# Recognizing a helical edge and chain terminus on a Leptospira phosphatase

A surface that mixes leucine side chains, exposed backbone and charged residues asks two things of a partner: it must cover the nonpolar atoms closely, and it must leave the polar ones with water or a hydrogen bond. The protein-tyrosine-phosphatase from Leptospira posed this problem where two helices lie beside its acidic C-terminal tail. The binder was a helical miniprotein of 63 residues. All structures and binding outcomes described here came from computational prediction, and none was measured.

Target sequence: MKEKIKVLFICLGNICRSPAAEGAFKNLVKQRKLDHLFEIDSCGTSGYHDGELADPRTRKVAETRGIRLTHLSRKLTKSDLIHFDYLLVMDENNFHEVRSLTNESKIQDKILLFGKFRSDAGAPIVPDPYYKNETAFEKVQDLVEDCSLGFLNFLGEIE

Starting binder sequence: DPAEYFRTLLRLQKRYRDHAELRARVRALAREVVNGLDTPRKRRRFERRFARLRRRVREVDAQ

This is the structural model for those sequences.
């Protein structure tokens, strides 16, 4: 079997943003019949929610898009840094936290802000919806779907 | 098979990253796969262009 492209989505708690991003990218690649090219997972910089499903609000929005989120929250490990080809973080705090786990430039080069793949002019981050309303969760879902398409295009454009 | 097309296009992109013509054609076809080959017409058009790209690659390799 050919080696897969290994993608890890990372936020703080692994219950809102990174599960939504994981689900959106899985759904996109399945719709394009590209799913068997990829290994896709998500995790958190904190283990506070370990073993929990995604936030009910995140799961509700995903289901309106035909996406069922079954991922159980887990904390990022140092072995994840070696295993995955792309470490897609949601914001600057996630970026710095993941980057701080290693001094190896080869691993640090895998860390990308997922929001940079958005199609419009906006901050290259996925904002945390946790303390906000249903509209914020819908905006996160829209953004991670847009960034998923941008990231997949980026893979086709890498030198 | 879209996955096999995409995998091939990614390999060609890496191999021919310094070849301006091939790089551009590979990127265009990869974008078509990403956007979806969801109708028979899109699929047939893509397949013709993919076959022409492969012929062009063979020509470049023969030089």
């Amino acid at each position: 079997m050919k080696e897969k492209i290994k993608v890890l989505f990372i936020c703080l708690g692994n219950i809102c943003r990174s599960p939504a991003a994981e689900g959106a990218f899985k759904n996109l690649v399945k719709q394009r019949k590209l799913d068997h090219l990829f290994e896709i997972d998500s995790c958190g910089t904190s283990g506070y929610h370990d073993g929990e499903l995604a936030d009910p609000r995140t799961r509700k929005v995903a289901e309106t898009r035909g996406i069922r989120l079954t991922h159980l929250s887990r904390k990022l490990t140092k072995s994840d840094l070696i295993h995955f080809d792309y470490l897609l973080v949601m914001d600057e705090n996630n970026f710095h936290e993941v980057r701080s786990l290693t001094n190896e430039s080869k691993i640090q080069d895998k860390i990308l802000l997922f929001g940079k793949f958005r199609s419009d002019a906006g901050a290259p981050i996925v904002p945390d919806p946790y303390y906000k309303n249903e509209t914020a969760f819908e905006k996160v879902q829209d953004l991670v779907e847009d960034c998923s398409l941008g990231f997949l295009n980026f893979l086709g454009e890498i030198e | 098979d879209p996955a096999e097309y995409f995998r091939t296009l990614l390999r060609l992109q890496k191999r021919y990253r310094d070849h301006a013509e091939l790089r551009a054609r590979v990127r265009a076809l990869a974008r078509e796969v990403v956007n979806g080959l969801d109708t028979p017409r899109k699929r047939r058009r893509f397949e013709r262009r993919f076959a022409r790209l492969r012929r062009r690659v063979r020509e470049v390799d023969a030089q």

In the starting model, binder helix 1 laid F6 against target L34, L37 and L152. Helix 2 placed V33 and V34 on the same patch and reached target E157 with R27 and R31. A script chose the substitutions, and each variant was made from, and compared with, the best design so far, called the baseline.

## The leucine patch

The first variant was V33I/V34A. Binder V33 had rested on target L34, while V34 had touched target L152 and formed a backbone hydrogen bond to target R32. The pair came out ahead in the prediction and became the baseline. I33 and A34 kept those interactions, A34 also met target N153, and binder N35 gained a hydrogen bond to that asparagine. A smaller residue at 34 may have let the helix settle closer while isoleucine filled more space beside it, but neither substitution could be credited alone.

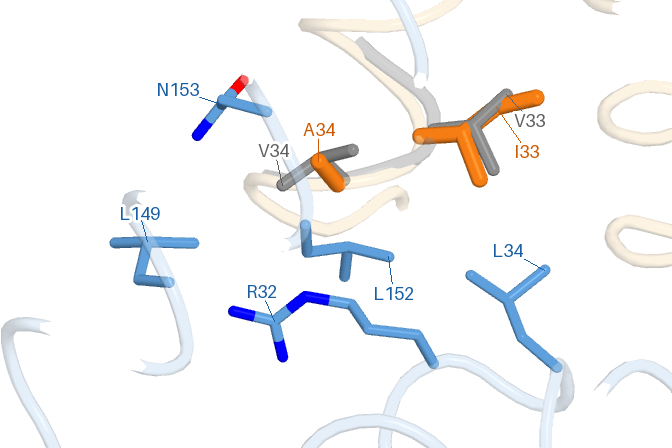
V33I/V34A near target R32, L34, L149, L152 and N153, with old side chains in gray, new ones in orange and target residues in blue. Here and below, any dashes link polar atoms that lie close in one sampled model; the description keeps to bonds found in a majority of the models.

F6W enlarged the aromatic ring that lay on target L34, L37 and L152. The variant ranked about level with the baseline and was not kept. Tryptophan reached further, to target L155 and G156, and binder L10 gained contact with G156, but binder A3 lost target L34. The gains and the loss may have offset each other.

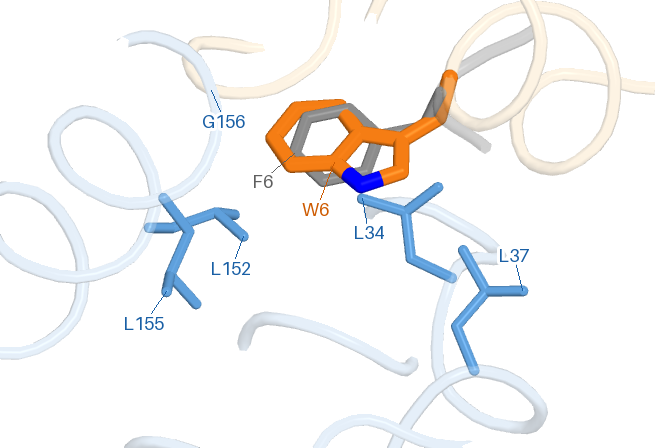
F6W beside target L34, L37, L152, L155 and G156.

## Helix 3 and the loop before it

R43A removed a charged side chain from binder helix 3, where the arginine had made no consistent contact with the target. It was predicted to be harmless, and the baseline stayed as it was. Alanine made no contact either, which probably explains the tolerance. Elsewhere, target K2 formed a salt bridge with binder E4 but also came near the like charge of binder R7.

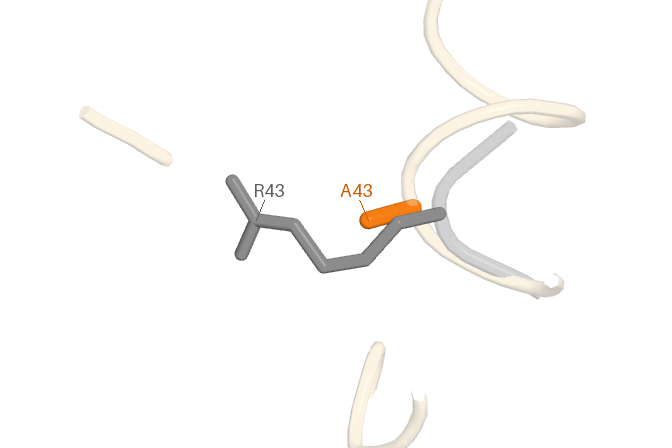
R43A, with no target residue close enough to be drawn.

G36M put a side chain on a binder loop glycine that had only grazed target R32. This variant ranked worse. Methionine did lie against R32, but binder R27 lost its hydrogen bond to the backbone of target E157, and binder A34 lost target N153. The added bulk, or the loss of glycine's flexibility, may have shifted helix 2.

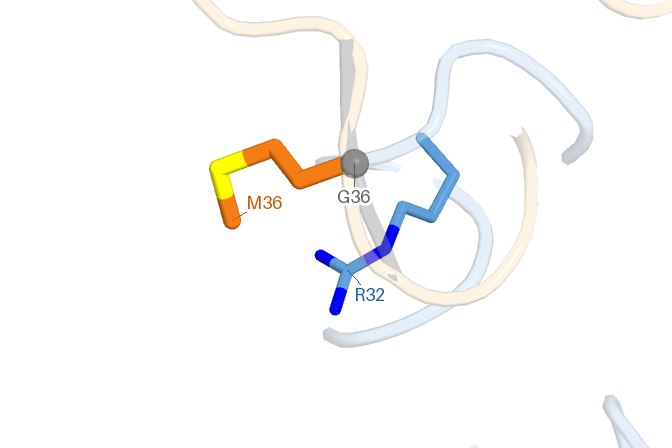
G36M next to target R32.

## The end of helix 2

D1H/I33L changed the binder's first residue, which had brushed target K33 and H36, together with the isoleucine seated on target L34. The combination came out behind. H1 had no lasting contact, L33 only skimmed target R32 and L34, and binder A3 lost target H36. Leucine branches further from the backbone than isoleucine and may have fitted less closely, although D1H could have contributed.

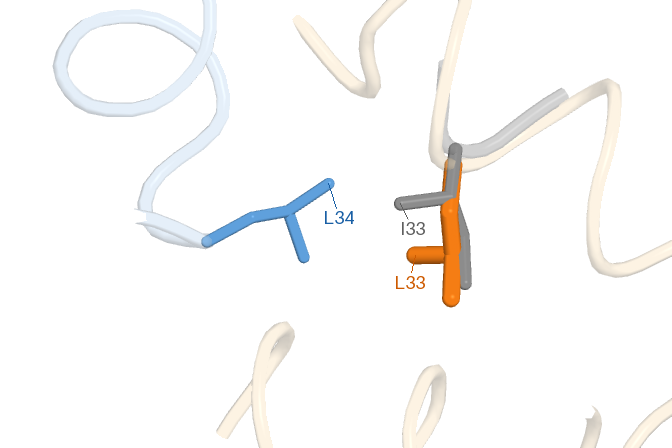
I33L next to target L34.

N35S shortened the binder residue that hydrogen-bonded to target N153. The ranking was essentially unchanged, and asparagine was retained. Serine made a backbone hydrogen bond to target R32 in place of the old bond. Binder R31 picked up contact with N153 as A34 lost it, and R27 lost its bond to the target E157 backbone. The asparagine's hydrogen bond therefore appeared replaceable.

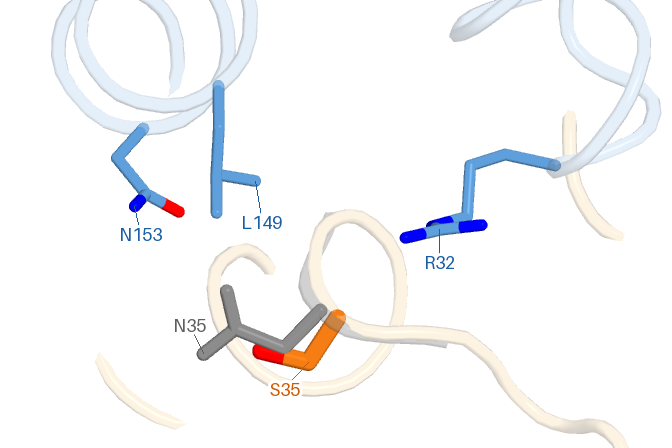
N35S among target R32, L149 and N153.

A34Q introduced a longer, polar side chain where alanine had sat against target L152 and N153, its backbone bonded to target R32. The variant ranked far worse, and the prediction could not place the binder with confidence. Since both valine and alanine had been accommodated, the likely reason was that helix 2 passed too close to the target to leave room for glutamine.

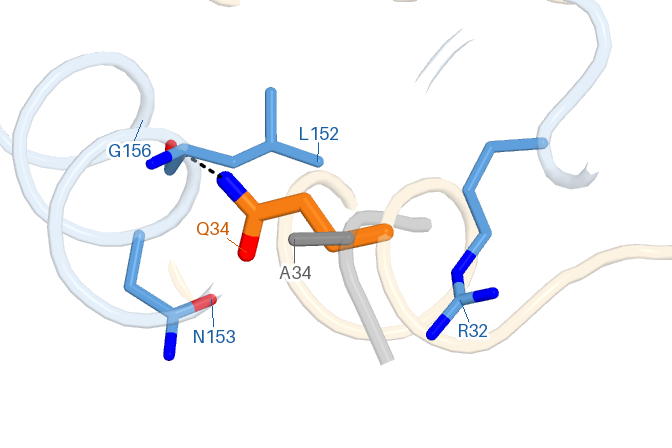
A34Q with target R32, L152, N153 and G156.

## The target's tail and the adjoining patch

In P2M/Q13Y, the binder's proline had touched target K33, and its glutamine had lain against target E157. Together the substitutions were predicted to be harmful. M2 moved to target L34, while Y13 contacted target E157 and I158 and hydrogen-bonded to the E157 backbone. Binder E4 and L10 gained contacts with target K2 and G156, respectively, but R27 lost its bond to the E157 backbone. That bond had also vanished in N35S without penalty, so the contacts did not clearly explain the result.

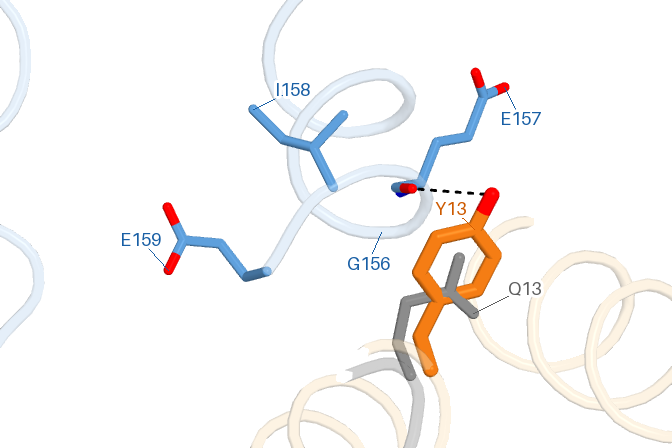
Q13Y beside target G156, E157, I158 and E159.

L10K placed a charge on binder helix 1, where leucine had made only glancing contact with target I5, L155 and G156. It came out even with the baseline and was not carried forward. Lysine hydrogen-bonded to the backbone of target L155 and I158; binder F6 gained target G156, and R7 lost target L37. An ammonium group suits exposed carbonyl oxygens, but these bonds may only have repaid the cost of taking it out of water.

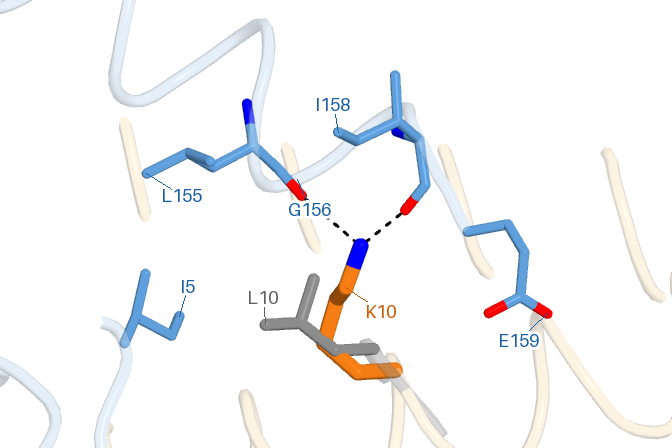
L10K with target I5, L155, G156, I158 and E159.

A30D added a carboxylate to binder helix 2 at an alanine that had lightly touched target G156. It fell far behind in the prediction, with no reliable bound arrangement. Aspartate probably crowded a tight gap, and its charge would be poorly suited to the carbonyl-rich end of a target helix with E157 nearby.

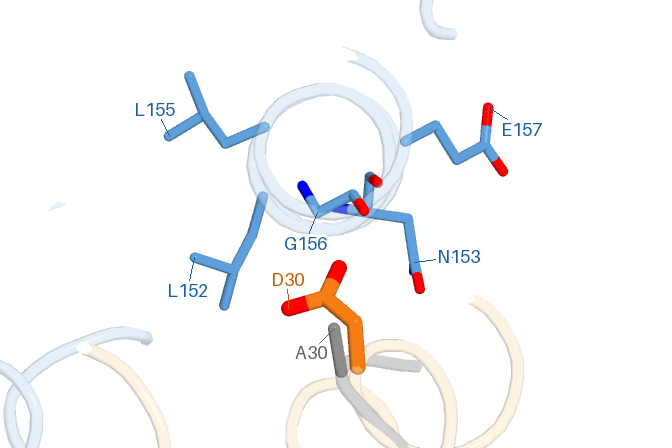
A30D laid onto the baseline's pose, with target L152, N153, L155, G156 and E157.

I33T replaced the isoleucine resting on target L34 with a smaller residue bearing a hydroxyl. The substitution was predicted to be very harmful. Threonine made only marginal contact with target R32 and L34. It shares the early branching of valine and isoleucine, both of which had sat against L34, so this position seemed to need nonpolar surface as well as shape.

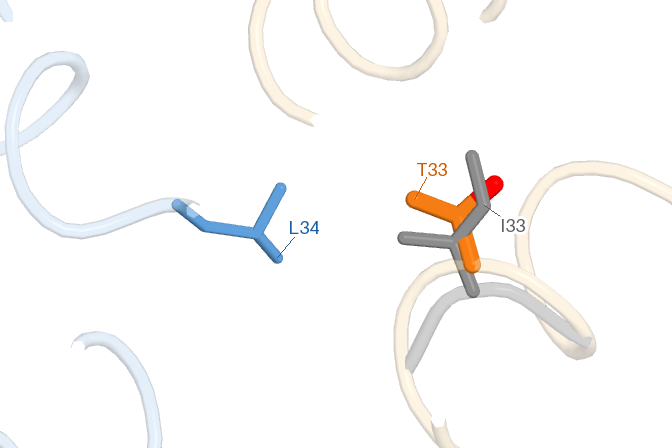
I33T next to target L34.

L10F put an aromatic ring in place of the leucine at the fringe of target I5, L155 and G156. It ranked far worse, and no dependable placement of the binder emerged. A rigid ring may have been unable to fit a space that the flexible lysine had negotiated.

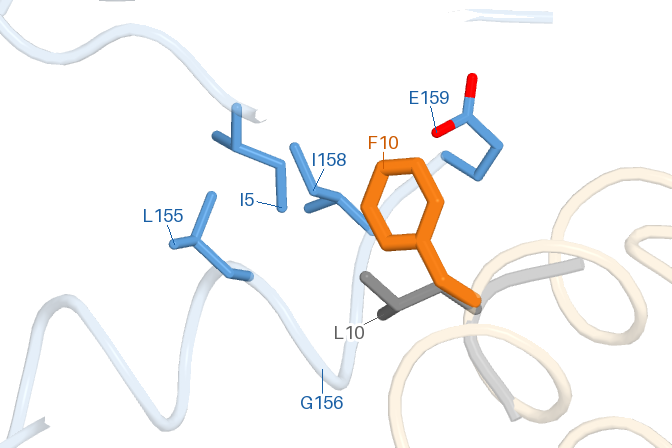
L10F with target I5, L155, G156, I158 and E159.

L10R/N35D changed that same loosely engaged leucine along with the asparagine bonded to target N153. The pair came out behind the baseline. R10 touched target I5 and hydrogen-bonded to the target L155 backbone, while D35 exchanged the N153 bond for a backbone bond to target R32. Binder F6 gained target G156, and R7 approached the like charge of target K2. Lysine and serine had been tolerated at these positions, so arginine's broader head or aspartate's charge might have been responsible; the variant did not separate them.

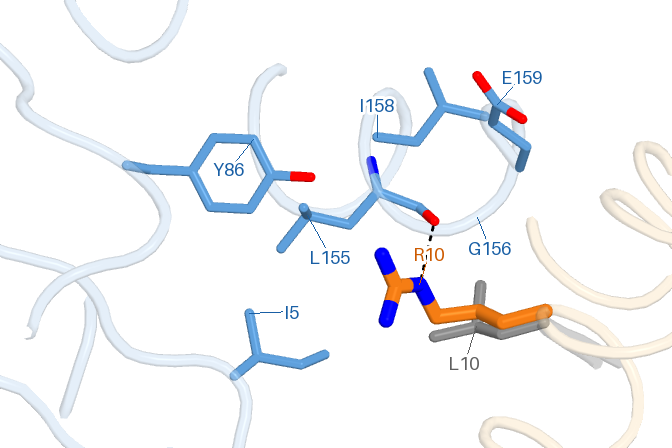
L10R with target I5, Y86, L155, G156, I158 and E159.

## Helices 1 and 2, behind and at the interface

V26L enlarged a residue of binder helix 2 that had no persistent contact with the target. The variant ranked better and became the baseline. Leucine also stayed out of the interface, but binder F6 gained target G156 and L10 settled against target G156 and I158, while R7 lost target L37. The effect was presumably indirect, perhaps through packing within the binder that adjusted how helix 1 met the target.

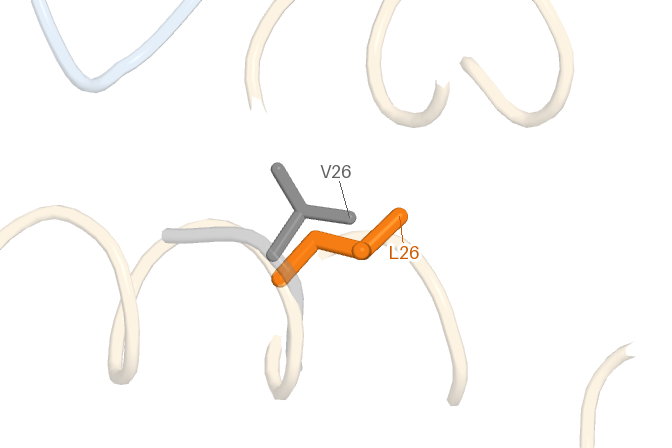
V26L, with no target residue near enough to be shown.

F6W was then made on the baseline containing L26, in which phenylalanine touched target L34, L37 and G156. It came out ahead and was carried forward. Tryptophan held those contacts and added target L152 and L155; binder R31 gained packing against target E157, and A3 lost target L34. The same substitution had been neutral with valine at 26, which suggested that L26 positioned the helices to make better use of the larger ring.

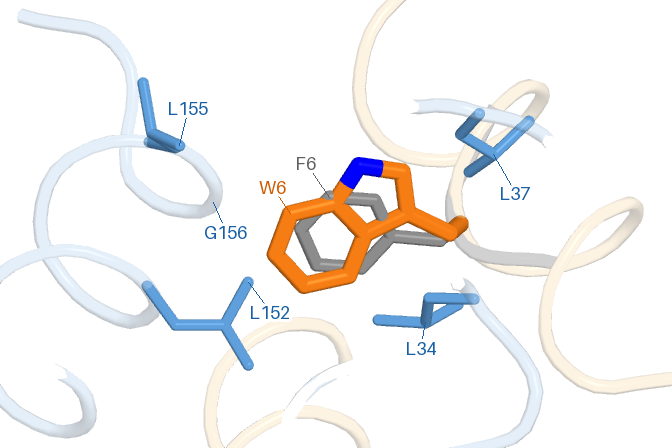
F6W with target L34, L37, L152, L155 and G156.

L10I/A34E altered both helices. Binder L10 had lain on target G156 and I158, and A34 on target L152 and N153, with its backbone bonded to target R32. The variant ranked far worse, leaving the binder's position uncertain. Glutamate at 34 was a plausible cause, given the result with glutamine, but isoleucine at 10 was never examined alone.

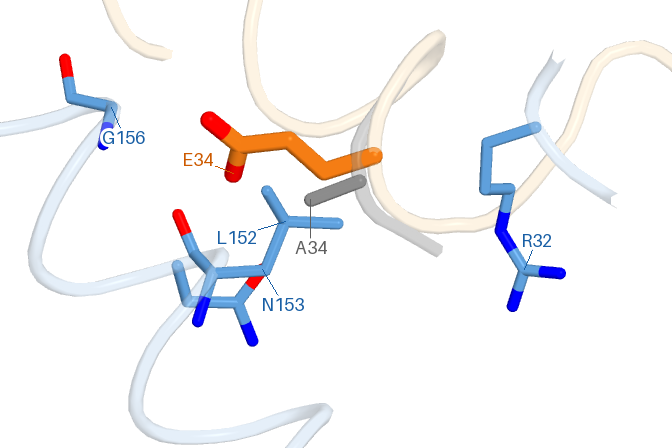
A34E with target R32, L152, N153 and G156.

## The assembled interface

The best design carried F6W/V26L/V33I/V34A. It ranked far better than the starting design, and its interface was predicted with confidence.

Final binder sequence: DPAEYWRTLLRLQKRYRDHAELRARLRALAREIANGLDTPRKRRRFERRFARLRRRVREVDAQ

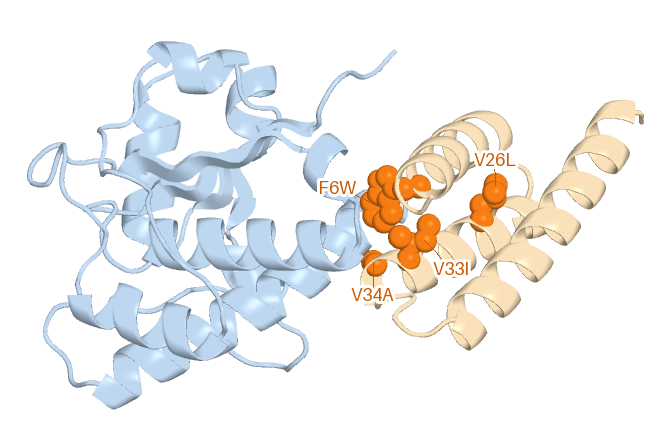
The whole final complex, with the target in pale blue, the binder in pale orange and the side chains of F6W, V26L, V33I and V34A as orange spheres.

The predictions favored a binder that covered the target's leucine patch with a broad aromatic ring at position 6 and a nonpolar side chain branched near the backbone, such as isoleucine, at 33. Tryptophan at 6 ranked above phenylalanine only when leucine stood at 26, away from the interface. Small residues suited binder positions 30 and 34, where alanines lay close to target G156, L152 and N153. Position 10 took leucine or a flexible lysine.

Around this center, the favored design met the target's polar groups with polar side chains. Binder Q13, R23 and R27 hydrogen-bonded to the backbone at the target's C-terminal end, and R27 and R31 formed salt bridges with target E157, although none of these positions was varied alone. Position 35 accepted asparagine or serine.

The predictions disfavored aspartate at binder position 30, long polar side chains at 34, threonine at 33, phenylalanine at 10 and methionine in place of the loop glycine at 36. They favored a close nonpolar fit on the leucine patch, with little bulk wherever the two backbones drew together.